# Substitutions in a minibinder against a Caulobacterales LPS-assembly lipoprotein

The starting design was an 80-residue helical minibinder that laid its fourth helix across the β-strands of an LPS-assembly lipoprotein from Caulobacterales. All structures and binding outcomes described here were computed rather than measured.

Target sequence: MRGILAGAATAAMLGLSACGGFTPLYATPGVTSALRAVDITTPQNRIGFLMREQLNDQLSRRLDEPARYRLELTAEEVRSARGLRVNNVASDFELVLRIGYRLVDSGTSRVLLSGVAPVTVFYVSADAPYAGIAAQQDAQERAANQAAIQIRLDLSRYFNRLATNPAPRTP

Starting design: SLIDEIVAHGKEAIKELGVEELEKELEEKGKKAKEGDLEAIKELIEFSKKILKIAEEQGMNFPDFEFHVIALIQKYKAAQ

Here is the predicted structure of the unmutated complex.
């Protein structure tokens, strides 16, 4: 009776573990749980409210759990008219939303990641006053949603890098 | 403070952009803005946007600088 086959199988299993250098972003363990642990801090305005709602949804945040991270947001919204329709009543508008963000470790208060999510959306302001307000509010919601998706992607890439590049200490 | 962060990150951006002649004006506008005058704060914002435009033209990113500039714009608009 020889342990040679058992030794070869053990070496093959160890070799398989050592070859795990590639992990798809969405399949990396811990990324989803890290996203859930992000608290959102926003300006006290409509864009801030929309960003909080969109990011809580995008990150699957559970507010009854302690946060490991804080995501601090700043926001600038600029609307510009881009033209008039033939009857001079409706106009095309451009809404530019710039969301500045930084990810902060809740325990140490260290800034882990900074970025800006720039979003441009277009909308038409109709000749009715209430239809114009609704179009602007719809554009704000579309812009906030797009910014939240981009921020989730940025955070997912960060957490994936963290998970695939473990602590640098080597004794 | 927010204004101290803008000046610190703006100086780093100025150095990397090779536009060191702008550093003194950034420091002066930051000092005046810390006194709380809304017009001085507006001037700091406009100057900081000039730096960010130069960065864009050179294809460079300064996300920490931009984050704090956006934060100051946000506070300025709320104070009007």
């Amino acid at each position: 009776m020889r342990g040679i086959l058992a030794g070869a199988a053990t070496a093959a299993m160890l070799g398989l573990s050592a070859c795990g250098g590639f992990t798809p972003l969405y399949a990396t363990p811990g990324v989803t749980s890290a996203l859930r642990a992000v608290d959102i801090t926003t300006p006290q305005n409509r864009i801030g409210f929309l960003m909080r709602e969109q990011l809580n949804d995008q990150l699957s945040r559970r507010l009854d759990e302690p946060a490991r991270y804080r995501l601090e947001l700043t926001a600038e919204e600029v609307r510009s008219a881009r033209g008039l329709r033939v009857n001079n009543v409706a106009s095309d508008f451009e809404l530019v939303l710039r969301i500045g963000y930084r990810l902060v470790d809740s325990g140490t208060s260290r800034v882990l990641l900074s970025g800006v999510a720039p979003v441009t959306v277009f909308y038409v302001s109709a000749d009715a006053p209430y239809a114009g307000i609704a179009a602007q509010q719809d554009a704000q919601e579309r812009a906030a949603n797009q910014a939240a998706i981009q921020i989730r992607l940025d955070l997912s890439r960060y957490f994936n890098r963290l998970a695939t590049n473990p602590a640098p200490r080597t004794p | 403070s927010l204004i101290d962060e803008i000046v610190a990150h703006g100086k780093e951006a100025i150095k990397e952009l090779g536009v060191e002649e702008l550093e003194k004006e950034l420091e002066e506008k930051g000092k005046k803005a810390k006194e709380g005058d809304l017009e001085a704060i507006k001037e700091l914002i406009e100057f900081s946007k000039k730096i960010l435009k130069i960065a864009e033209e050179q294809g460079m990113n300064f996300p920490d600088f931009e984050f704090h500039v956006i934060a100051l714009i946000q506070k300025y608009k709320a104070a009007q």

In the middle of helix 4, binder F67 rested on target T74, G100, Y101 and R102, while binder I70 covered target T74, A75, R98 and V116. At the start of the helix, binder P63 and D64 met target S114, and farther along, binder Q74 reached target A75. Salt bridges joined binder E66 to target R98 and binder K49 to target E76. Every substitution was made in the binder, and each step was built on and compared with the running best.

## Step 1: H68Y

H68Y, in helix 4, was expected to reduce affinity. The histidine had only grazed target R102, yet the tyrosine variant could not be placed reliably on the target. So faint a contact did not explain the loss, and H68 was kept.

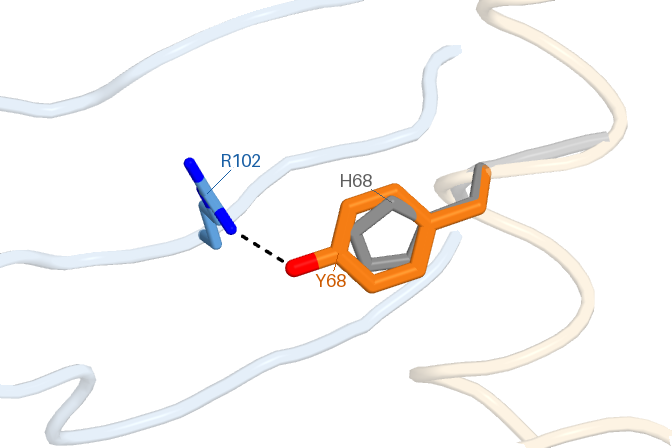
H68Y beside target R102, with the old side chain in gray, the new one in orange and the target in blue. These views use one predicted model apiece and draw its polar contacts as dashes; the text goes by what most predictions agree on, which may be fewer bonds.

## Step 2: V19L

The loop substitution V19L was predicted to be harmful. V19 had no persistent contact with the target, so the interface offered no explanation for why leucine left the binding mode uncertain. Valine stayed.

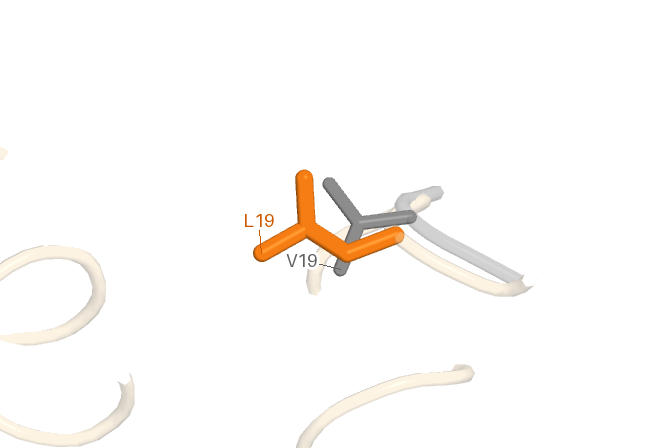
V19L, with no target residue near enough to be drawn.

## Step 3: I70F

With I70F, the design was expected to be a much weaker binder. Isoleucine had fitted against target T74, A75, R98 and V116, whereas phenylalanine gave no convincing complex and was dropped. A sheet has little give, and the rigid ring was probably too large for this spot.

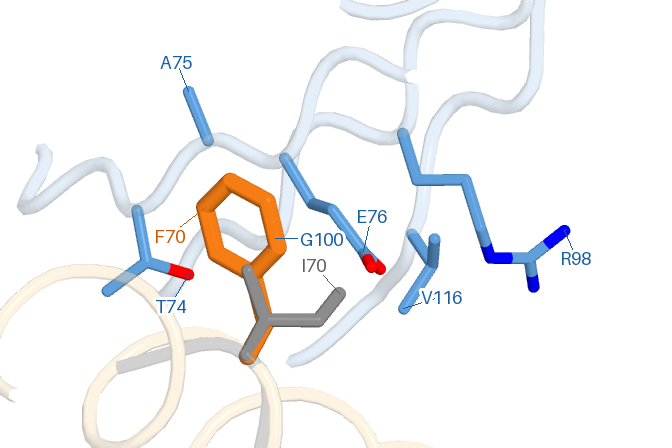
I70F overlaid on the earlier pose, among target T74, A75, E76, R98, G100 and V116.

## Step 4: F67S and I70N

Together, F67S and I70N were expected to reduce affinity sharply. Two hydrophobic side chains covering the sheet around target T74 became polar, and no dependable pose remained. Loss of buried nonpolar surface was a likely cause, although the share of each substitution was unknown. Neither was retained.

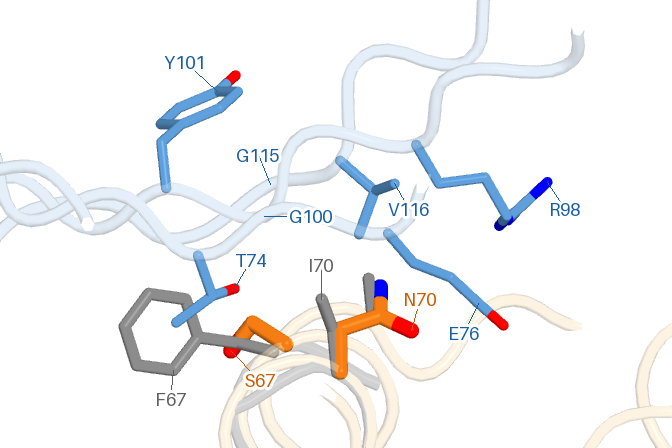
F67S and I70N overlaid on the earlier pose, near target T74, R98, G100, Y101 and V116.

## Step 5: I70W

I70W was predicted to be very harmful. The largest aromatic side chain replaced isoleucine between target T74 and R98, and the binder no longer docked convincingly. Alongside I70F, this suggested that the site needed a compact shape as well as hydrophobicity. I70 stayed.

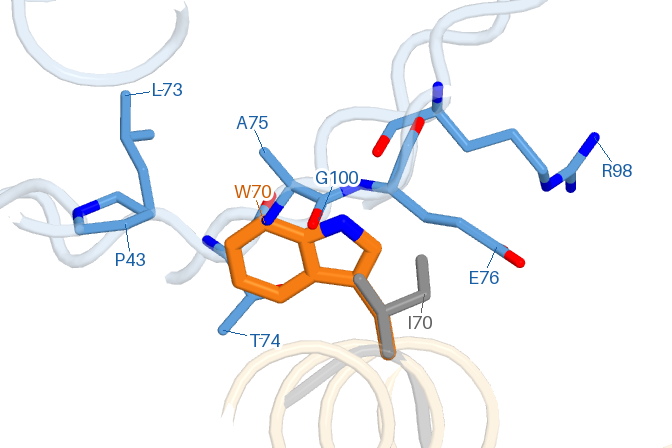
I70W overlaid on the earlier pose, with target residues including T74, A75, E76 and R98.

## Step 6: Q74N

The Q74N variant was expected to be a weaker binder. Glutamine had leaned on target P43 and hydrogen-bonded to the backbone of target A75. Asparagine carries the same amide one carbon closer to the helix and may have fallen short, though its pose was too uncertain to tell. It was set aside.

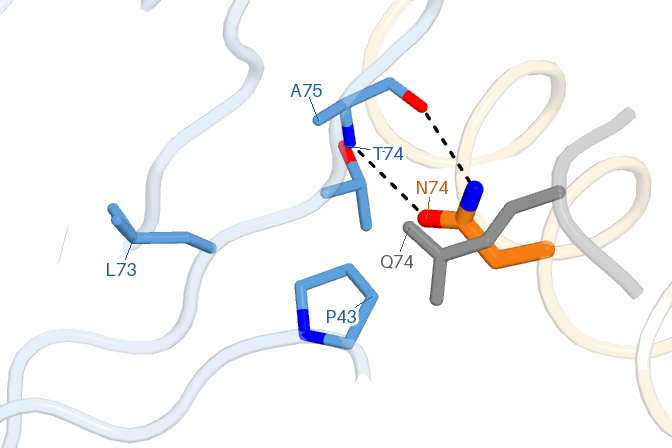
Q74N near target P43, L73, T74 and A75.

## Step 7: E66H

A large reduction in affinity was expected from E66H, in helix 4. Glutamate had paired with target R98 and lain against target V116, while the variant had no well-defined placement. Histidine lacks the negative charge, so loss of the salt bridge was a plausible cause. E66 was kept.

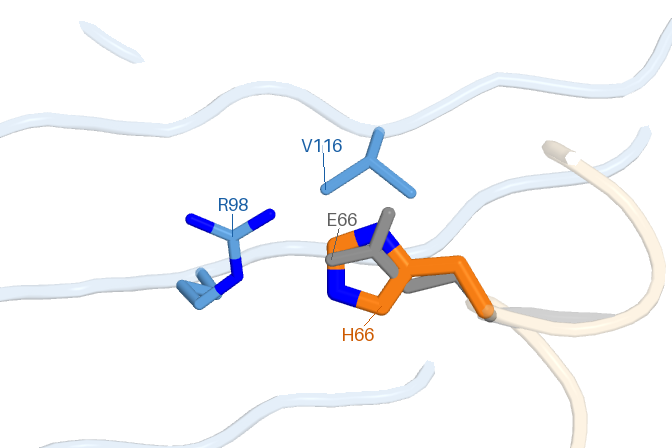
E66H overlaid on the earlier pose, beside target R98 and V116.

## Step 8: Q74R

Q74R was predicted to be strongly harmful. A long, positive side chain replaced the neutral amide next to target P43 and A75, and no reliable complex emerged. Crowding or repulsion from target R98 may have contributed. The starting design remained the running best.

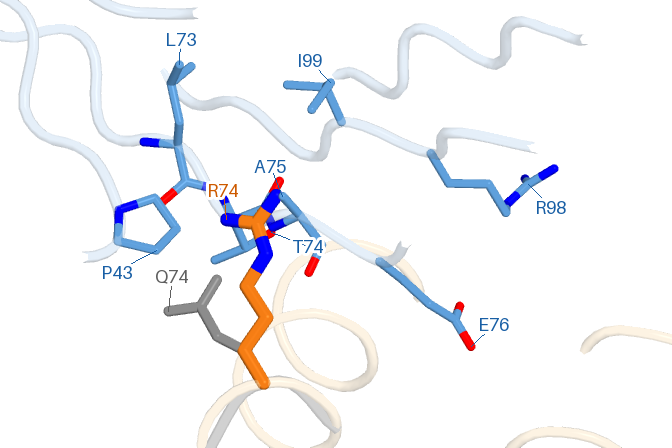
Q74R overlaid on the earlier pose, with target residues including P43, T74, A75 and R98.

## Step 9: P63H and D64L

Together, P63H and D64L were expected to enhance affinity. At the start of helix 4, H63 preserved the proline's contacts with target S114 and G115 and added a hydrogen bond to the S114 backbone. L64 gave up the aspartate's hydrogen bond to target S114 and instead nestled against that residue and target R102, whose long aliphatic stem can suit a leucine.

Nearby, binder F67 gained contact with target L73 and a backbone hydrogen bond to target T74, which binder Q74 now also touched. The helix appeared to sit more snugly, but neither substitution could be credited alone. Both entered the running best.

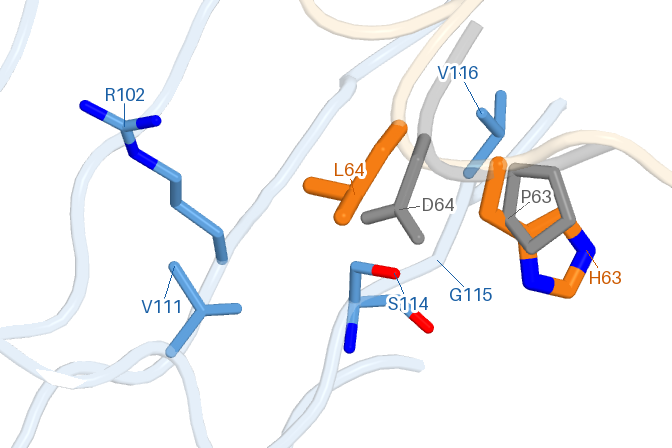
P63H and D64L beside target R102, V111, S114, G115 and V116.

## Step 10: K49G and I73A

The design carrying K49G and I73A was expected to be a far weaker binder. Both original residues had engaged target E76, K49 through a salt bridge from helix 3 and I73 through packing from helix 4. The variant lacked a trustworthy pose and was discarded. Either lost contact could have mattered, as could the flexibility that glycine brings to a helix.

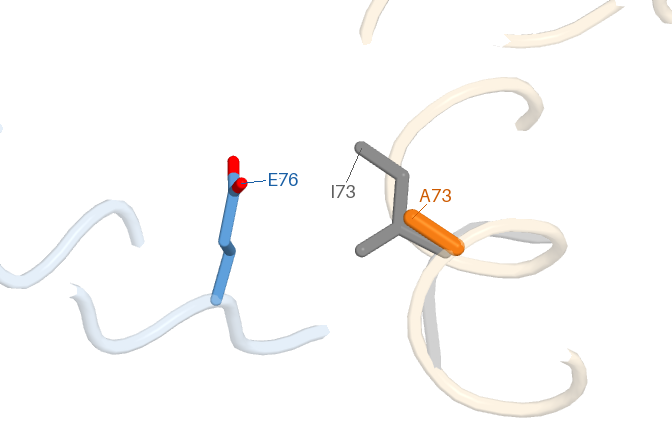
I73A overlaid on the earlier pose, next to target E76.

## Step 11: E66L and F67Y

E66L with F67Y was predicted to be highly harmful. Leucine removed the charge facing target R98, and tyrosine added a hydroxyl to a ring lying closely against target T74, G100 and their neighbors. Either change might explain why the complex became uncertain, and neither was carried forward.

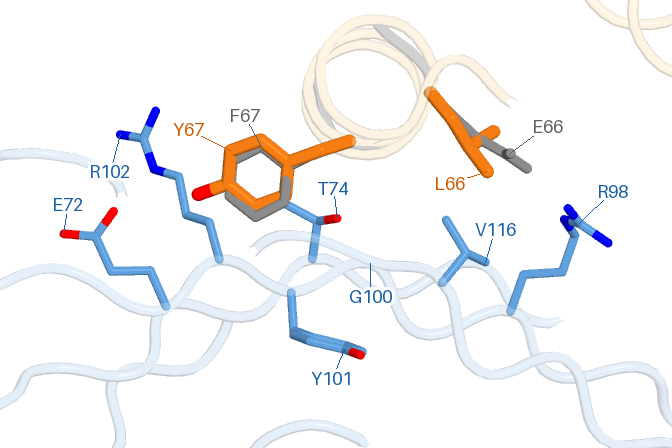
E66L and F67Y overlaid on the earlier pose, near target E72, T74, R98, G100, R102 and V116.

## Step 12: L64Q and Q74N

Combining L64Q and Q74N was expected to reduce affinity greatly. The first put a polar group where leucine had met target R102 and S114, and the second shortened the side chain bonded to target A75. No clear binding mode survived, and the pair was dropped. Q74N had been unfavorable alone in an earlier design, but the effect of L64Q was not isolated.

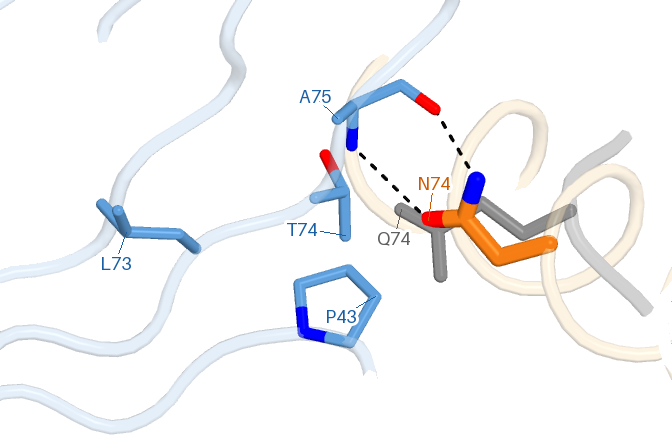
Q74N with target P43, L73, T74 and A75.

## Step 13: H63P and H68G

A much weaker binder was expected from H63P with H68G. Restoring proline removed the histidine that had bonded to the backbone of target S114. Glycine cost only a glancing contact with target R102 but may have loosened helix 4. The two effects could not be separated, and the variant, which had no settled pose, was not kept.

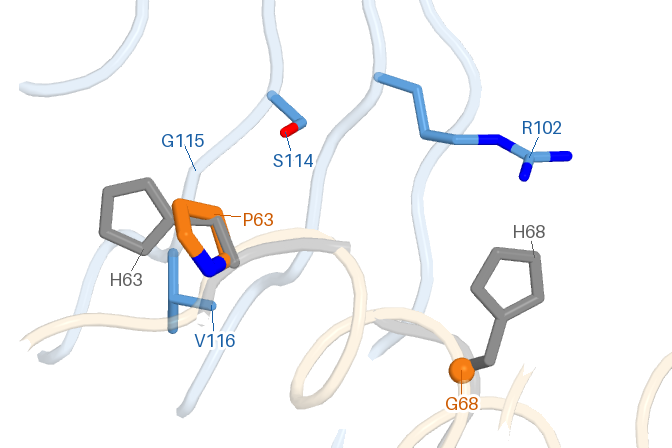
H63P and H68G near target R102, S114, G115 and V116.

## Step 14: Q74A

Q74A was predicted to be very harmful. In the running best, glutamine touched target P43, T74 and A75 and hydrogen-bonded to the A75 backbone. A methyl group cannot make that bond, and the variant could not be positioned with confidence, suggesting that this design relied on the glutamine. The running best was unchanged.

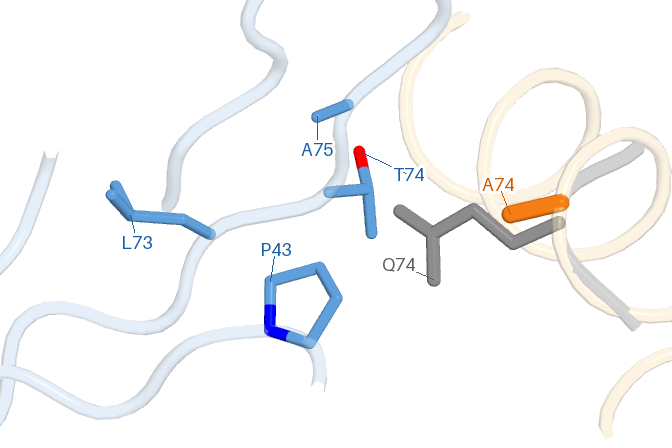
Q74A overlaid on the earlier pose, beside target P43, L73, T74 and A75.

## Step 15: V69L

V69L, in helix 4, was expected to enhance affinity. Neither valine nor leucine made lasting contact with the target, but the interface rearranged. Binder K77 replaced binder K49 as the salt-bridge partner of target E76, and binder Q74 lost both its contact with target T74 and its hydrogen bond to target A75. The larger leucine may have altered packing within the binder and shifted how helix 4 met the sheet. V69L joined the running best.

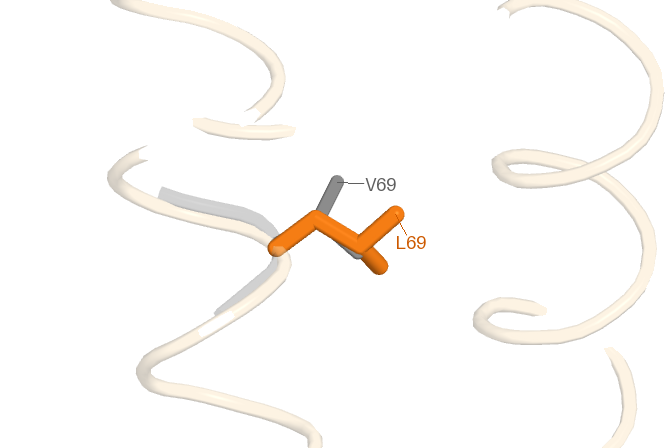
V69L, with no target residue close enough to be shown.

## Step 16: G30A

G30A, in helix 2, was predicted to be harmless, with about the same expected affinity. Alanine generally suits helices better than glycine, but neither residue engaged the target. The running best kept G30.

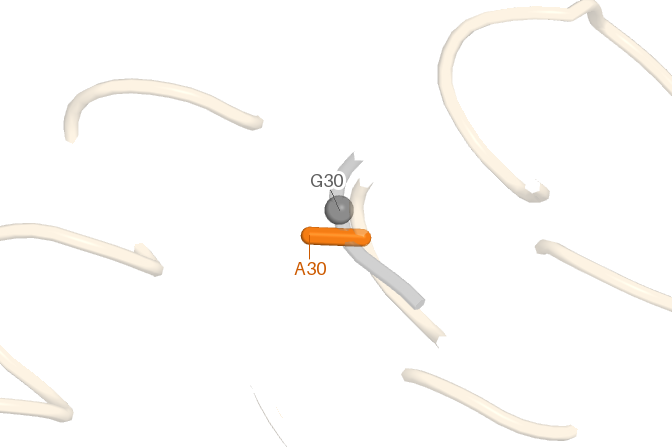
G30A, with no target residue within drawing distance.

## Step 17: Q74A

With Q74A, now made alongside L69, the design was expected to be a stronger binder. Glutamine by this point only brushed target N45 and A75, and alanine stayed lightly in touch with A75. Once its hydrogen bond was gone, the flexible polar side chain may have been a burden that a small, helix-favoring residue relieved.

The designs used here and in step 14 differed only by V69L, so that one change reversed the predicted effect of Q74A. The alanine was carried forward.

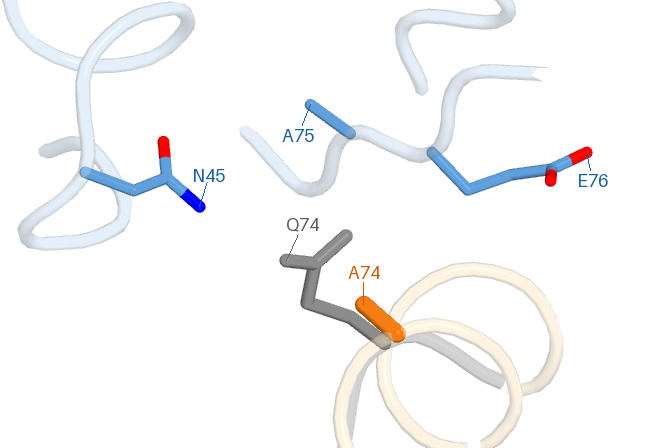
Q74A near target N45, A75 and E76.

## Step 18: F67M

F67M was expected to reduce affinity severely. Phenylalanine had spanned two target strands, touching E72, L73 and T74 on one and G100, Y101 and R102 on the other. Methionine gave no credible complex and was rejected. Although hydrophobic, it probably could not match a flat ring in covering the space above target G100, which has no side chain.

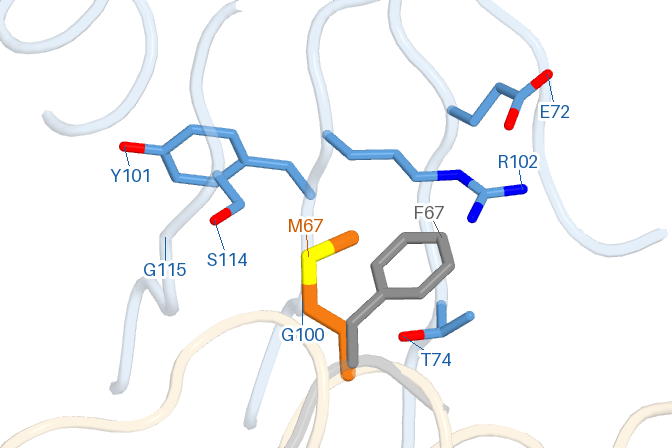
F67M overlaid on the earlier pose, with target residues including E72, T74, G100, Y101 and R102.

## The design with P63H, D64L, V69L and Q74A

The best design overall came from step 17 and carried P63H, D64L, V69L and Q74A. It was expected to be a much stronger binder than the starting design, and its interface was predicted with confidence.

Final design: SLIDEIVAHGKEAIKELGVEELEKELEEKGKKAKEGDLEAIKELIEFSKKILKIAEEQGMNFHLFEFHLIALIAKYKAAQ

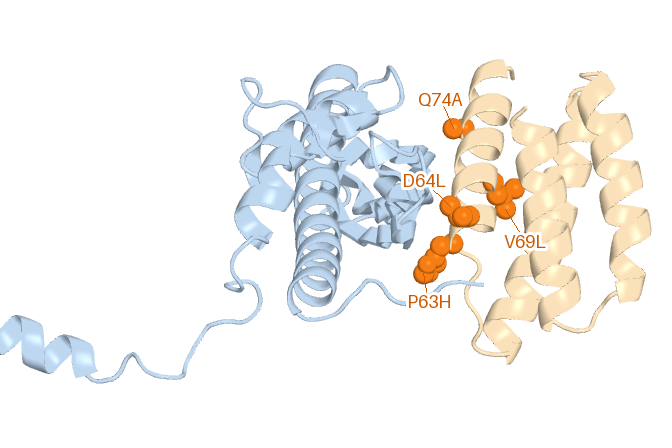
The whole final complex, with the target in pale blue, the binder in pale orange and the side chains that differ from the start as orange spheres.

## What this target wants from a binder

The predictions favored a helix lying across the target's strands, centered on a phenylalanine at binder position 67 over target T74 and G100 and a compact isoleucine at 70 between target T74 and R98. Binder A71 and I73 extended this packing to target T74 and E76, respectively. Complementary charges flanked the center, with binder E66 facing target R98 and binder K77 pairing with target E76 while bonding to the backbone of target E77. At the start of the helix, a hydrogen-bonding histidine at 63 and a nonpolar leucine at 64 were favored as a pair around target S114.

The predictions disfavored large aromatics at binder position 70, methionine at 67 and histidine at 66. Paired changes that made the center polar, or that included a new glycine in a helix, also fared badly. Binder position 74 depended on its setting: glutamine was preferred to asparagine, arginine and alanine while it bonded to the target backbone, but alanine was preferred once leucine occupied 69 and that bond was gone. The results therefore argued against trimming a side chain without checking its current contacts, and against assuming that binder positions with little or no target contact, such as 19, 68 and 69, could be changed freely.